Side-chain swaps in a nanobody against a PemK/MazF family toxin

A phenylalanine on a helix near the C-terminus was the most distinctive residue of the site, its ring sitting about a turn from a lysine and a threonine. It belonged to the target, a type II toxin-antitoxin system PemK/MazF family toxin from Agaricineae.

Target sequence: MSYQYFNEGDIMKAKPKHFIPRPEGAGNVGQHPVIILTSPDPNGYVLVAPMSHNHPDGTPTRRASRYGLPVDPVKGESQVNVGHPKVIHQDNLRPNKPHAAMRYQDYLALKTDIFQHVPRQTW

Starting nanobody (VHH): QLQLVESGGGLVQAGGSLRLSCTASGSTFLMGWFRQGPGKEREFVAYIWGSGGSTYYADSVKGRFTISRDNAKNTLYLQMNSLKSEDTAVYYCAAISFSSPGTRVWGKGTRVTVSS

Computed backbone of the complex, before any changes:
């Protein structure tokens, strides 16, 4: 596998079965959009914020329009997972075609929301 | 399991400076400082995102405190300048490890006392 080039705020695709921790029902093979939150660590792991129309009960989410992200005219507006960012190895990320990335100001808003929603009671 | 160890707390006069350190036992992507003053809830102070490029500060400390990290040593720093009595608190290092996304790990805290 070759390295993929990507930056914070890029929107890529990933299958949830590759998330760490692995979700229950990981037999779902569908790809989801994910927003890149970090560069890879030395072992190739990346933190991402998944986007989906369905998230586990209790997951803090924000509507995609909050961040200037497009709305699917058929499936409607997806939600961004701001409460439980996921870890994935960079080799399991797939590029969007064409390339997609958040505008800088919207990415800053996302990072602020993630910081505010990571559960305070685990502190 | 990720562990965080703070150091550098102490007694300092108002207007003085102090540098806190936090050493992590493994890789992290988000590290930060929180503090808890007497009779108050824990509050955000500063965090550093990714490998060290993006920083964020609470309004109450902006311009006086500087967060940084040394990725080779897995060590987070908080340089505190122009200290005020309201900065008196137990300061906690926090991190999100790559193995437990969405969950923060805490250090035991280091006490900072600012005397007038």
């Amino acid at each position: 596998m070759s390295y993929q080039y990507f930056n914070e705020g890029d929107i890529m695709k990933a299958k949830p079965k590759h998330f760490i921790p692995r979700p229950e029902g990981a037999g779902n093979v569908g790809q989801h959009p994910v927003i890149i939150l970090t560069s890879p660590d030395p072992n190739g792991y990346v933190l991402v914020a998944p986007m989906s129309h369905n998230h586990p009960d209790g997951t803090p989410t924000r509507r995609a329009s909050r961040y200037g992200l497009p709305v699917d005219p058929v499936k409607g507006e997806s939600q961004v997972n701001v409460g439980h960012p996921k870890v994935i190895h960079q080799d399991n990320l797939r590029p969007n075609k064409p390339h997609a990335a958040m505008r800088y100001q919207d990415y800053l808003a996302l990072k602020t929301d993630i910081f505010q929603h990571v559960p305070r009671q685990t502190w | 399991q990720l562990q965080l160890v703070e150091s550098g707390g102490g007694l300092v006069q108002a207007g003085g400076s102090l540098r806190l350190s936090c050493t992590a036992s493994g890789s992290t992507f988000l590290m930060g400082w929180f503090r808890q003053g007497p009779g108050k809830e824990r509050e955000f102070v500063a965090y550093i995102w990714g490998s060290g490029g993006s920083t964020y500060y609470a309004d109450s400390v902006k311009g006086r405190f500087t967060i940084s990290r040394d990725n080779a040593k897995n060590t987070l720093y908080l340089q505190m300048n122009s200290l005020k009595s309201e900065d008196t608190a137990v300061y906690y290092c926090a991190a999100i490890s790559f193995s437990s996304p969405g969950t923060r790990v805490w250090g035991k805290g280091t006490r900072v006392t600012v005397s007038s």

Numbering ran sequentially along each chain, without an antibody scheme, making that phenylalanine target F115. All structures and effects on binding were computed rather than measured. Each step was made on, and compared with, the best design so far, called the reference. The starting nanobody could not be placed reliably on the target.

Step 1 made Y56Q+P101G, and predicted target engagement improved greatly. A defined pose appeared, in which binder G101, in CDR3, formed a backbone hydrogen bond to target H84, while Q56, beside CDR2, only grazed target T112. Replacing rigid proline with glycine may have freed the loop, but this step could not separate the swaps. Both entered the reference.

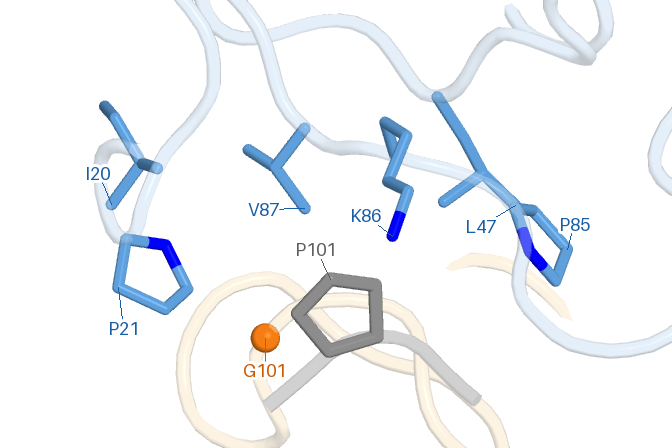
P101G near target I20, P21, L47, P85, K86 and V87, with the old side chain gray, the new orange and target residues blue. Dashes in these pictures mark polar contacts in a single prediction; the description keeps to bonds found in a majority of the models.

Step 2 examined R104K, and the result was a predicted gain over the reference. Both side chains at this CDR3 position hydrogen-bonded to the target backbone at I114, F115 and H117, but packing moved from H117 to F115. Carbonyls at the end of a helix welcome positive charge, and lysine's compact tip may have fitted them better. K104 was kept.

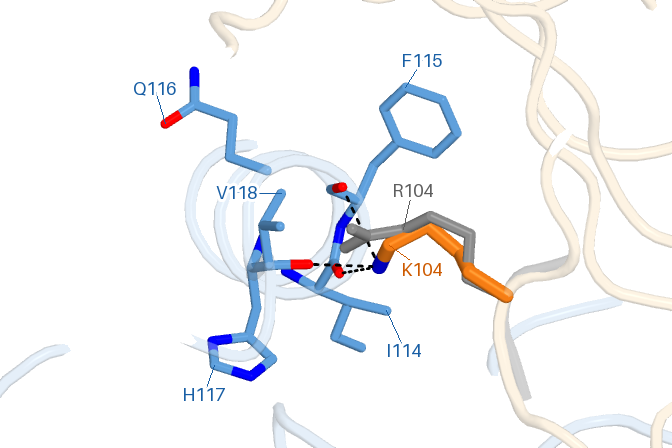
R104K beside target I114, F115, Q116, H117 and V118.

Step 3 tested F29L+I96L, which sharply diminished modelled binding. Binder F29, in CDR1, had lain against target T38, Y45, V46, L47 and V87, whereas leucine reached only T38 and L47. In CDR3, L96 nearly lost the contact I96 had made with target L47. New packing by binder F98 apparently did not compensate, and the pair was dropped.

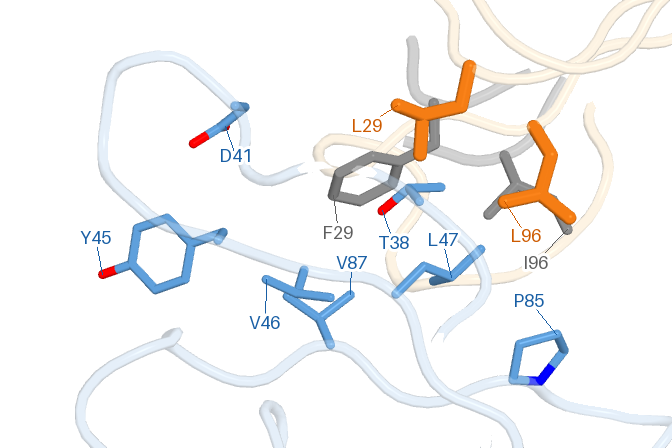
F29L+I96L among target T38, D41, Y45, V46, L47 and V87.

With Y47I in step 4, the reference remained by far the better predicted binder. Binder Y47, at the edge of CDR2, had rested on target helix residues K111, T112 and F115 and hydrogen-bonded to T112. With isoleucine, which has neither ring nor hydroxyl, no dependable pose emerged.

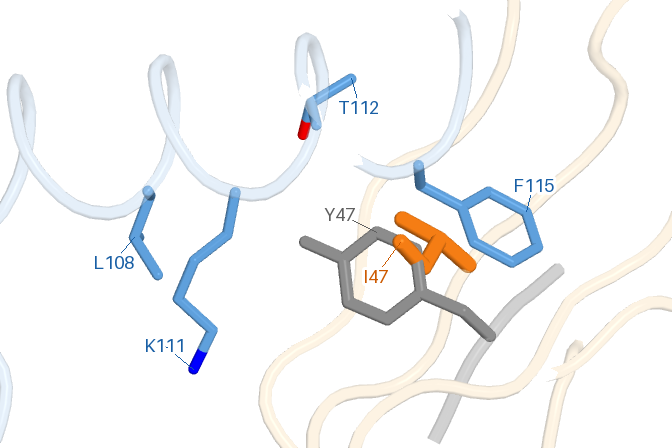
Y47I facing target L108, K111, T112 and F115.

After Y47R in step 5, the interface was predicted to be much less stable. Again the nanobody's placement was uncertain. Arginine can donate hydrogen bonds, but its charge may have been unwelcome beside target K111.

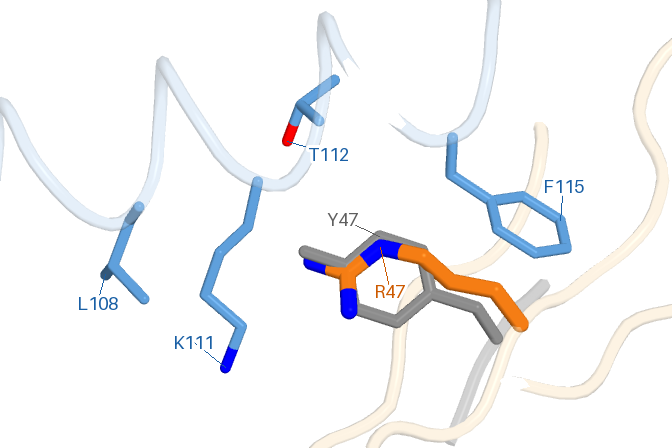
Y47R facing target L108, K111, T112 and F115.

In step 6, the effect of Y47H on predicted engagement was a large reduction. Histidine still lay against target K111, T112 and F115, but the hydrogen bond to T112 disappeared, and binder F29 parted from target Y45. A ring alone seemed insufficient without tyrosine's reach and hydroxyl, and Y47 stayed.

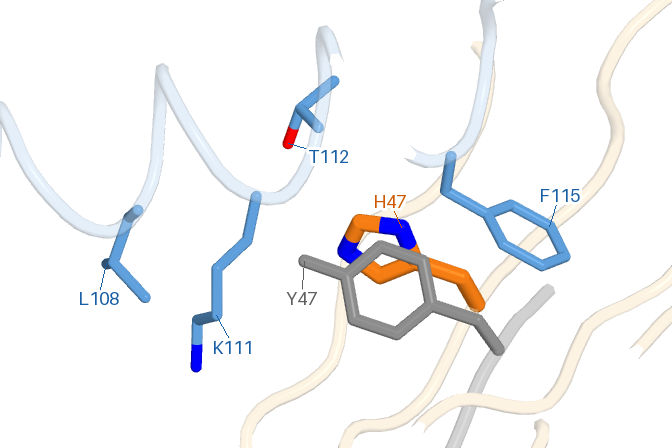
Y47H facing target L108, K111, T112 and F115.

Step 7 examined W49Y+S54R in CDR2, and the result was a heavy predicted loss. Binder W49 had hydrogen-bonded to the backbone of target L37 and contacted L37, K111 and I114. Tyrosine touched target L108 and K111 without that bond. Binder S54's hydrogen bond to target K111 gave way to one between R54 and target Y104. Either swap could have been responsible, and neither was kept.

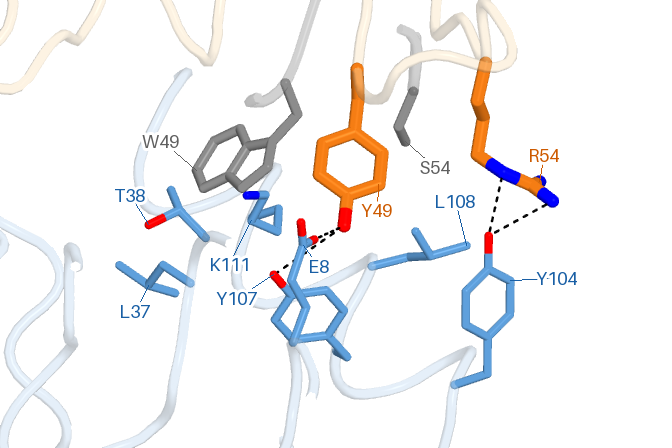
W49Y+S54R near target L37, Y104, Y107, L108 and K111.

Step 8 tested L30I+G32R, which diminished predicted binding. Binder L30 had leaned on target F115, whereas I30 merely brushed target L47. Binder G32 had just touched F115, but arginine reached target P119 and W123 in a shifted pose. Framework residue F34 lost target F115, Q116 and V118, suggesting that the new contacts were a poor trade.

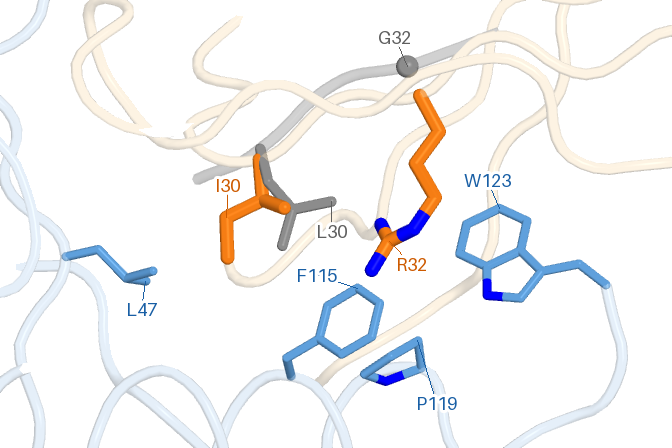
L30I+G32R near target L47, F115, P119 and W123, with the old binder laid onto the new pose.

Against Y47E+W49A in step 9, the reference was expected to bind far better. Binder E47 retained a hydrogen bond to target T112 but no longer packed on K111. A49 scarcely reached K111 and lost tryptophan's bond to target L37, and the pose moved. Polar contact apparently could not make up for removing both aromatic side chains.

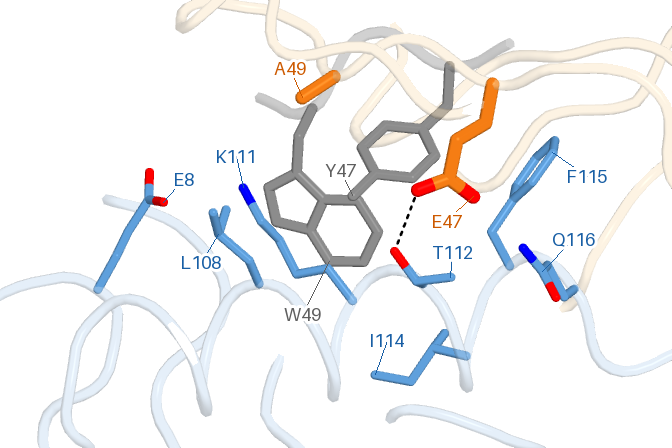
Y47E+W49A near target L108, K111, T112, I114 and F115.

After L30D in step 10, the modelled interface was much less stable. Aspartate stayed against target F115 and gained a salt bridge to K111, but binder W49 lost its bond to target L37 and its packing on I114. Burying a carboxylate beside a phenyl ring probably cost more than the ion pair returned.

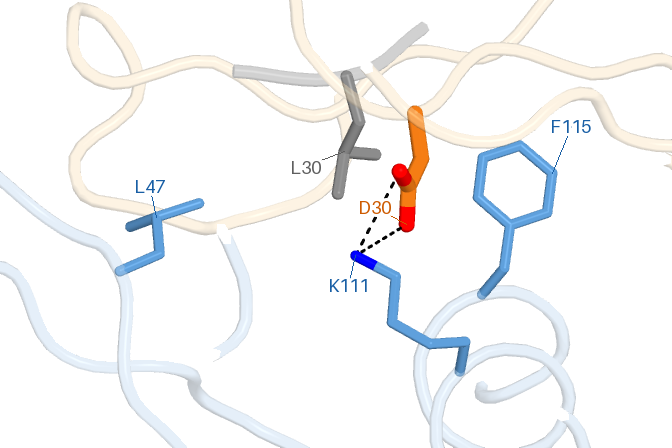
L30D beside target L47, K111 and F115.

In step 11, the effect of A94L+F98W was reduced predicted engagement. Binder position 94 touched target F115 with either side chain. In CDR3, F98 had contacted target I20, Y45 and V87, while tryptophan retained only Y45, and binder T103 left target H84. Extra bulk at either position may have disturbed the loop.

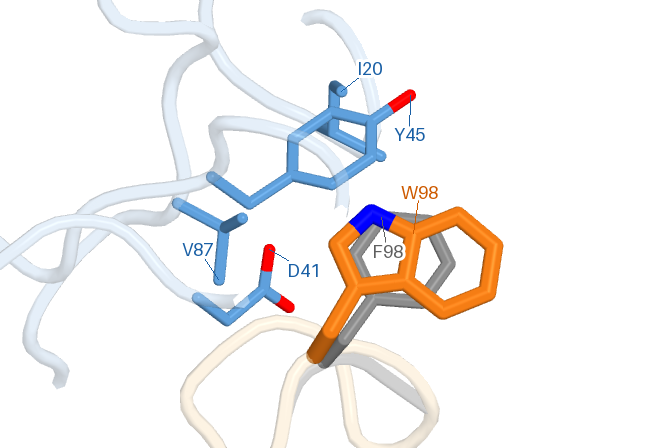
F98W near target I20, D41, Y45 and V87.

Step 12 examined Y47E+G101I, and the result was a large predicted loss. No reliable pose remained to show what became of binder Y47's helix contacts or G101's bond to target H84, so the damage could not be assigned to either swap.

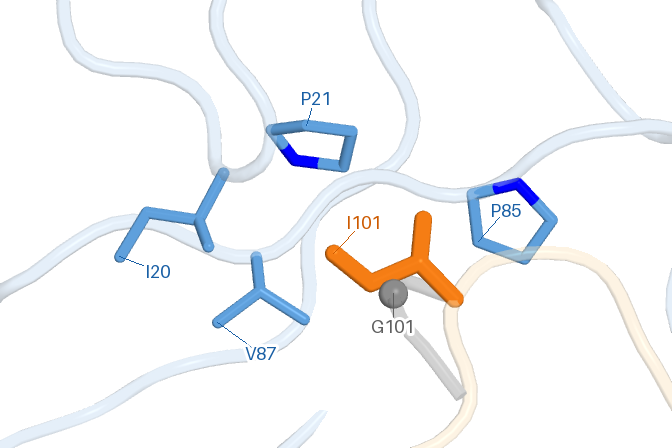
G101I near target I20, P21, P85 and V87.

Step 13 tested G53S, which left predicted binding about the same. Neither residue at this CDR2 position made a lasting contact with the target, which probably explained the tolerance. The reference kept glycine.

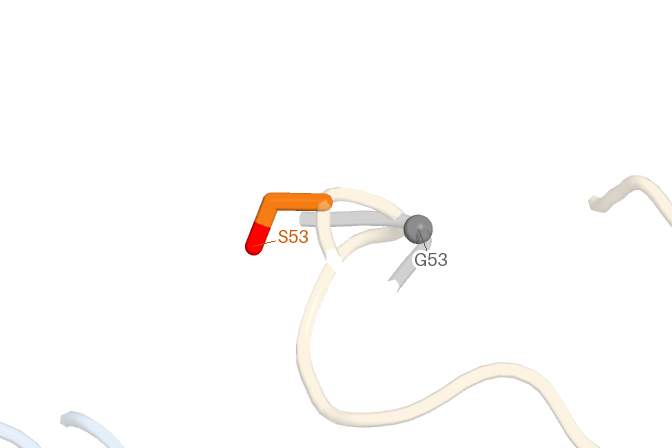
G53S, with no target residue close enough to be drawn.

With M31F+G101V in step 14, the reference stayed much the stronger predicted binder. Binder M31 had only skimmed target F115, G101 had bonded to target H84, and the variant had no trustworthy placement. Phenylalanine might have crowded the nanobody's interior, or branched valine might have restricted CDR3.

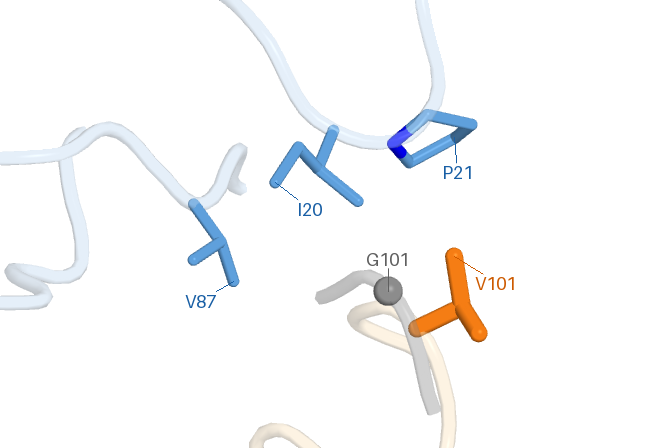
G101V near target I20, P21 and V87.

After Q56W in step 15, the interface was expected to be far less stable. Binder Q56 had lightly touched target L108 and T112, and tryptophan settled onto T112. Elsewhere, binder F29, F34 and T103 lost target Y45, V118 and H84, respectively. The large ring may have gained its local contact by unsettling the wider fit.

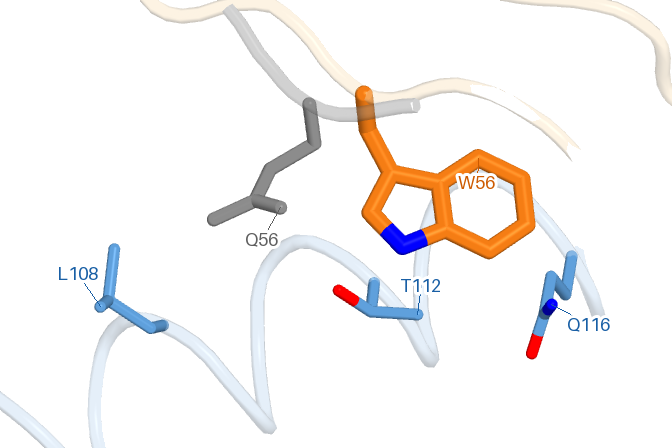
Q56W beside target L108, T112 and Q116.

In step 16, the effect of F98A+G101P on predicted engagement was a steep decline. Binder A98 held none of phenylalanine's contacts steadily. P101 packed against target I20 and V87 but lacked glycine's backbone bond to H84, and the pose shifted. Proline's fixed backbone and missing amide hydrogen offered a possible reason. The pair was discarded.

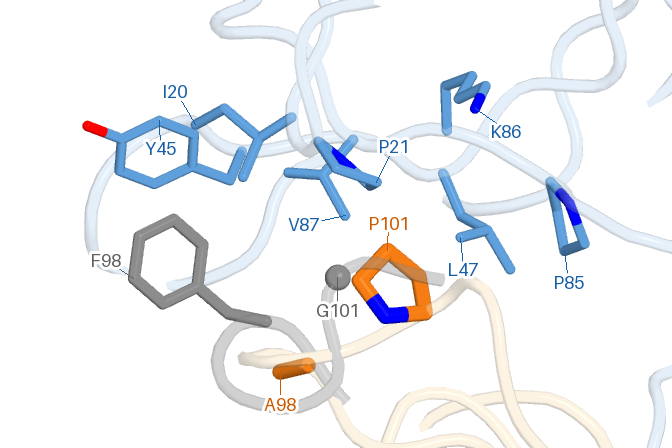
F98A+G101P among target I20, P21, Y45, L47, P85 and V87.

Step 17 examined F98A alone, and the result was a predicted gain over the reference. Alanine kept target Y45 but gave up I20 and V87, so the contacts did not explain the improvement. The comparison did point to G101P, at least alongside A98, as the source of the preceding loss. A98 was kept.

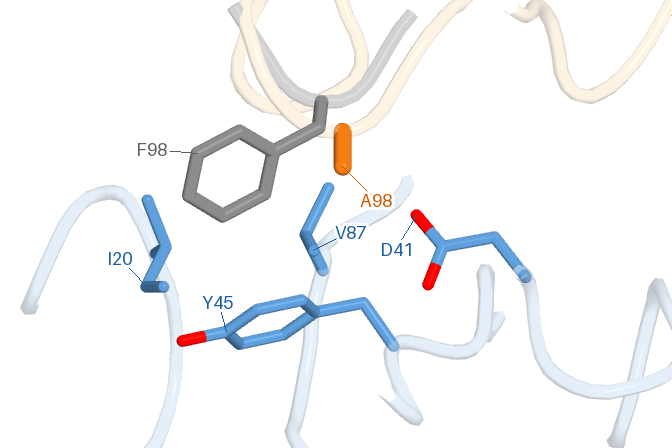
F98A near target I20, D41, Y45 and V87.

The best design overall carried Y56Q+F98A+P101G+R104K and was predicted to bind far better than the start.

Final sequence: QLQLVESGGGLVQAGGSLRLSCTASGSTFLMGWFRQGPGKEREFVAYIWGSGGSTQYADSVKGRFTISRDNAKNTLYLQMNSLKSEDTAVYYCAAISASSGGTKVWGKGTRVTVSS

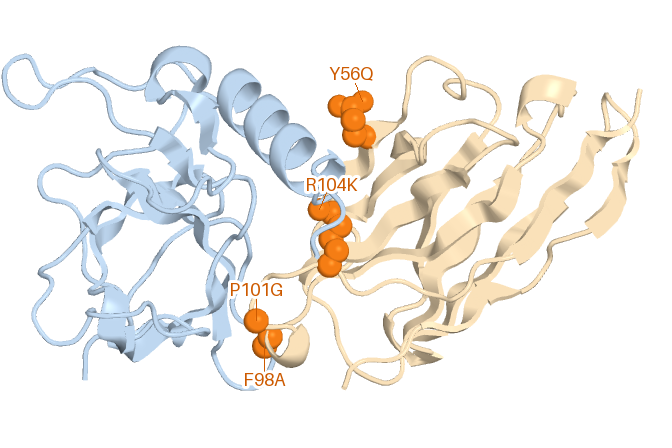
The whole final complex, with the target pale blue, the binder pale orange and side chains that differ from the start as orange spheres.

The predictions favored a binder that surrounded target F115 with largely nonpolar side chains, here L30, F34, F44, Y47 and A94, with binder W106 against nearby target V118. Tyrosine at binder position 47 combined helix packing with a hydrogen bond to target T112, and no replacement tried matched it. Binder W49 bonded to the backbone of target L37, and S54 to target K111. Lysine was preferred to arginine at binder position 104, where the target helix ended.

On the neighboring strands, the favored design set aromatic F29 across target Y45, V46 and L47, with branched I96 against L47. The predictions also preferred small alanine at binder position 98, and glycine at 101 for its backbone bond to target H84. They argued against a negative charge at binder position 30, a bulky ring at 56 and proline at 101, and more generally against new contacts that came at the expense of the existing fit.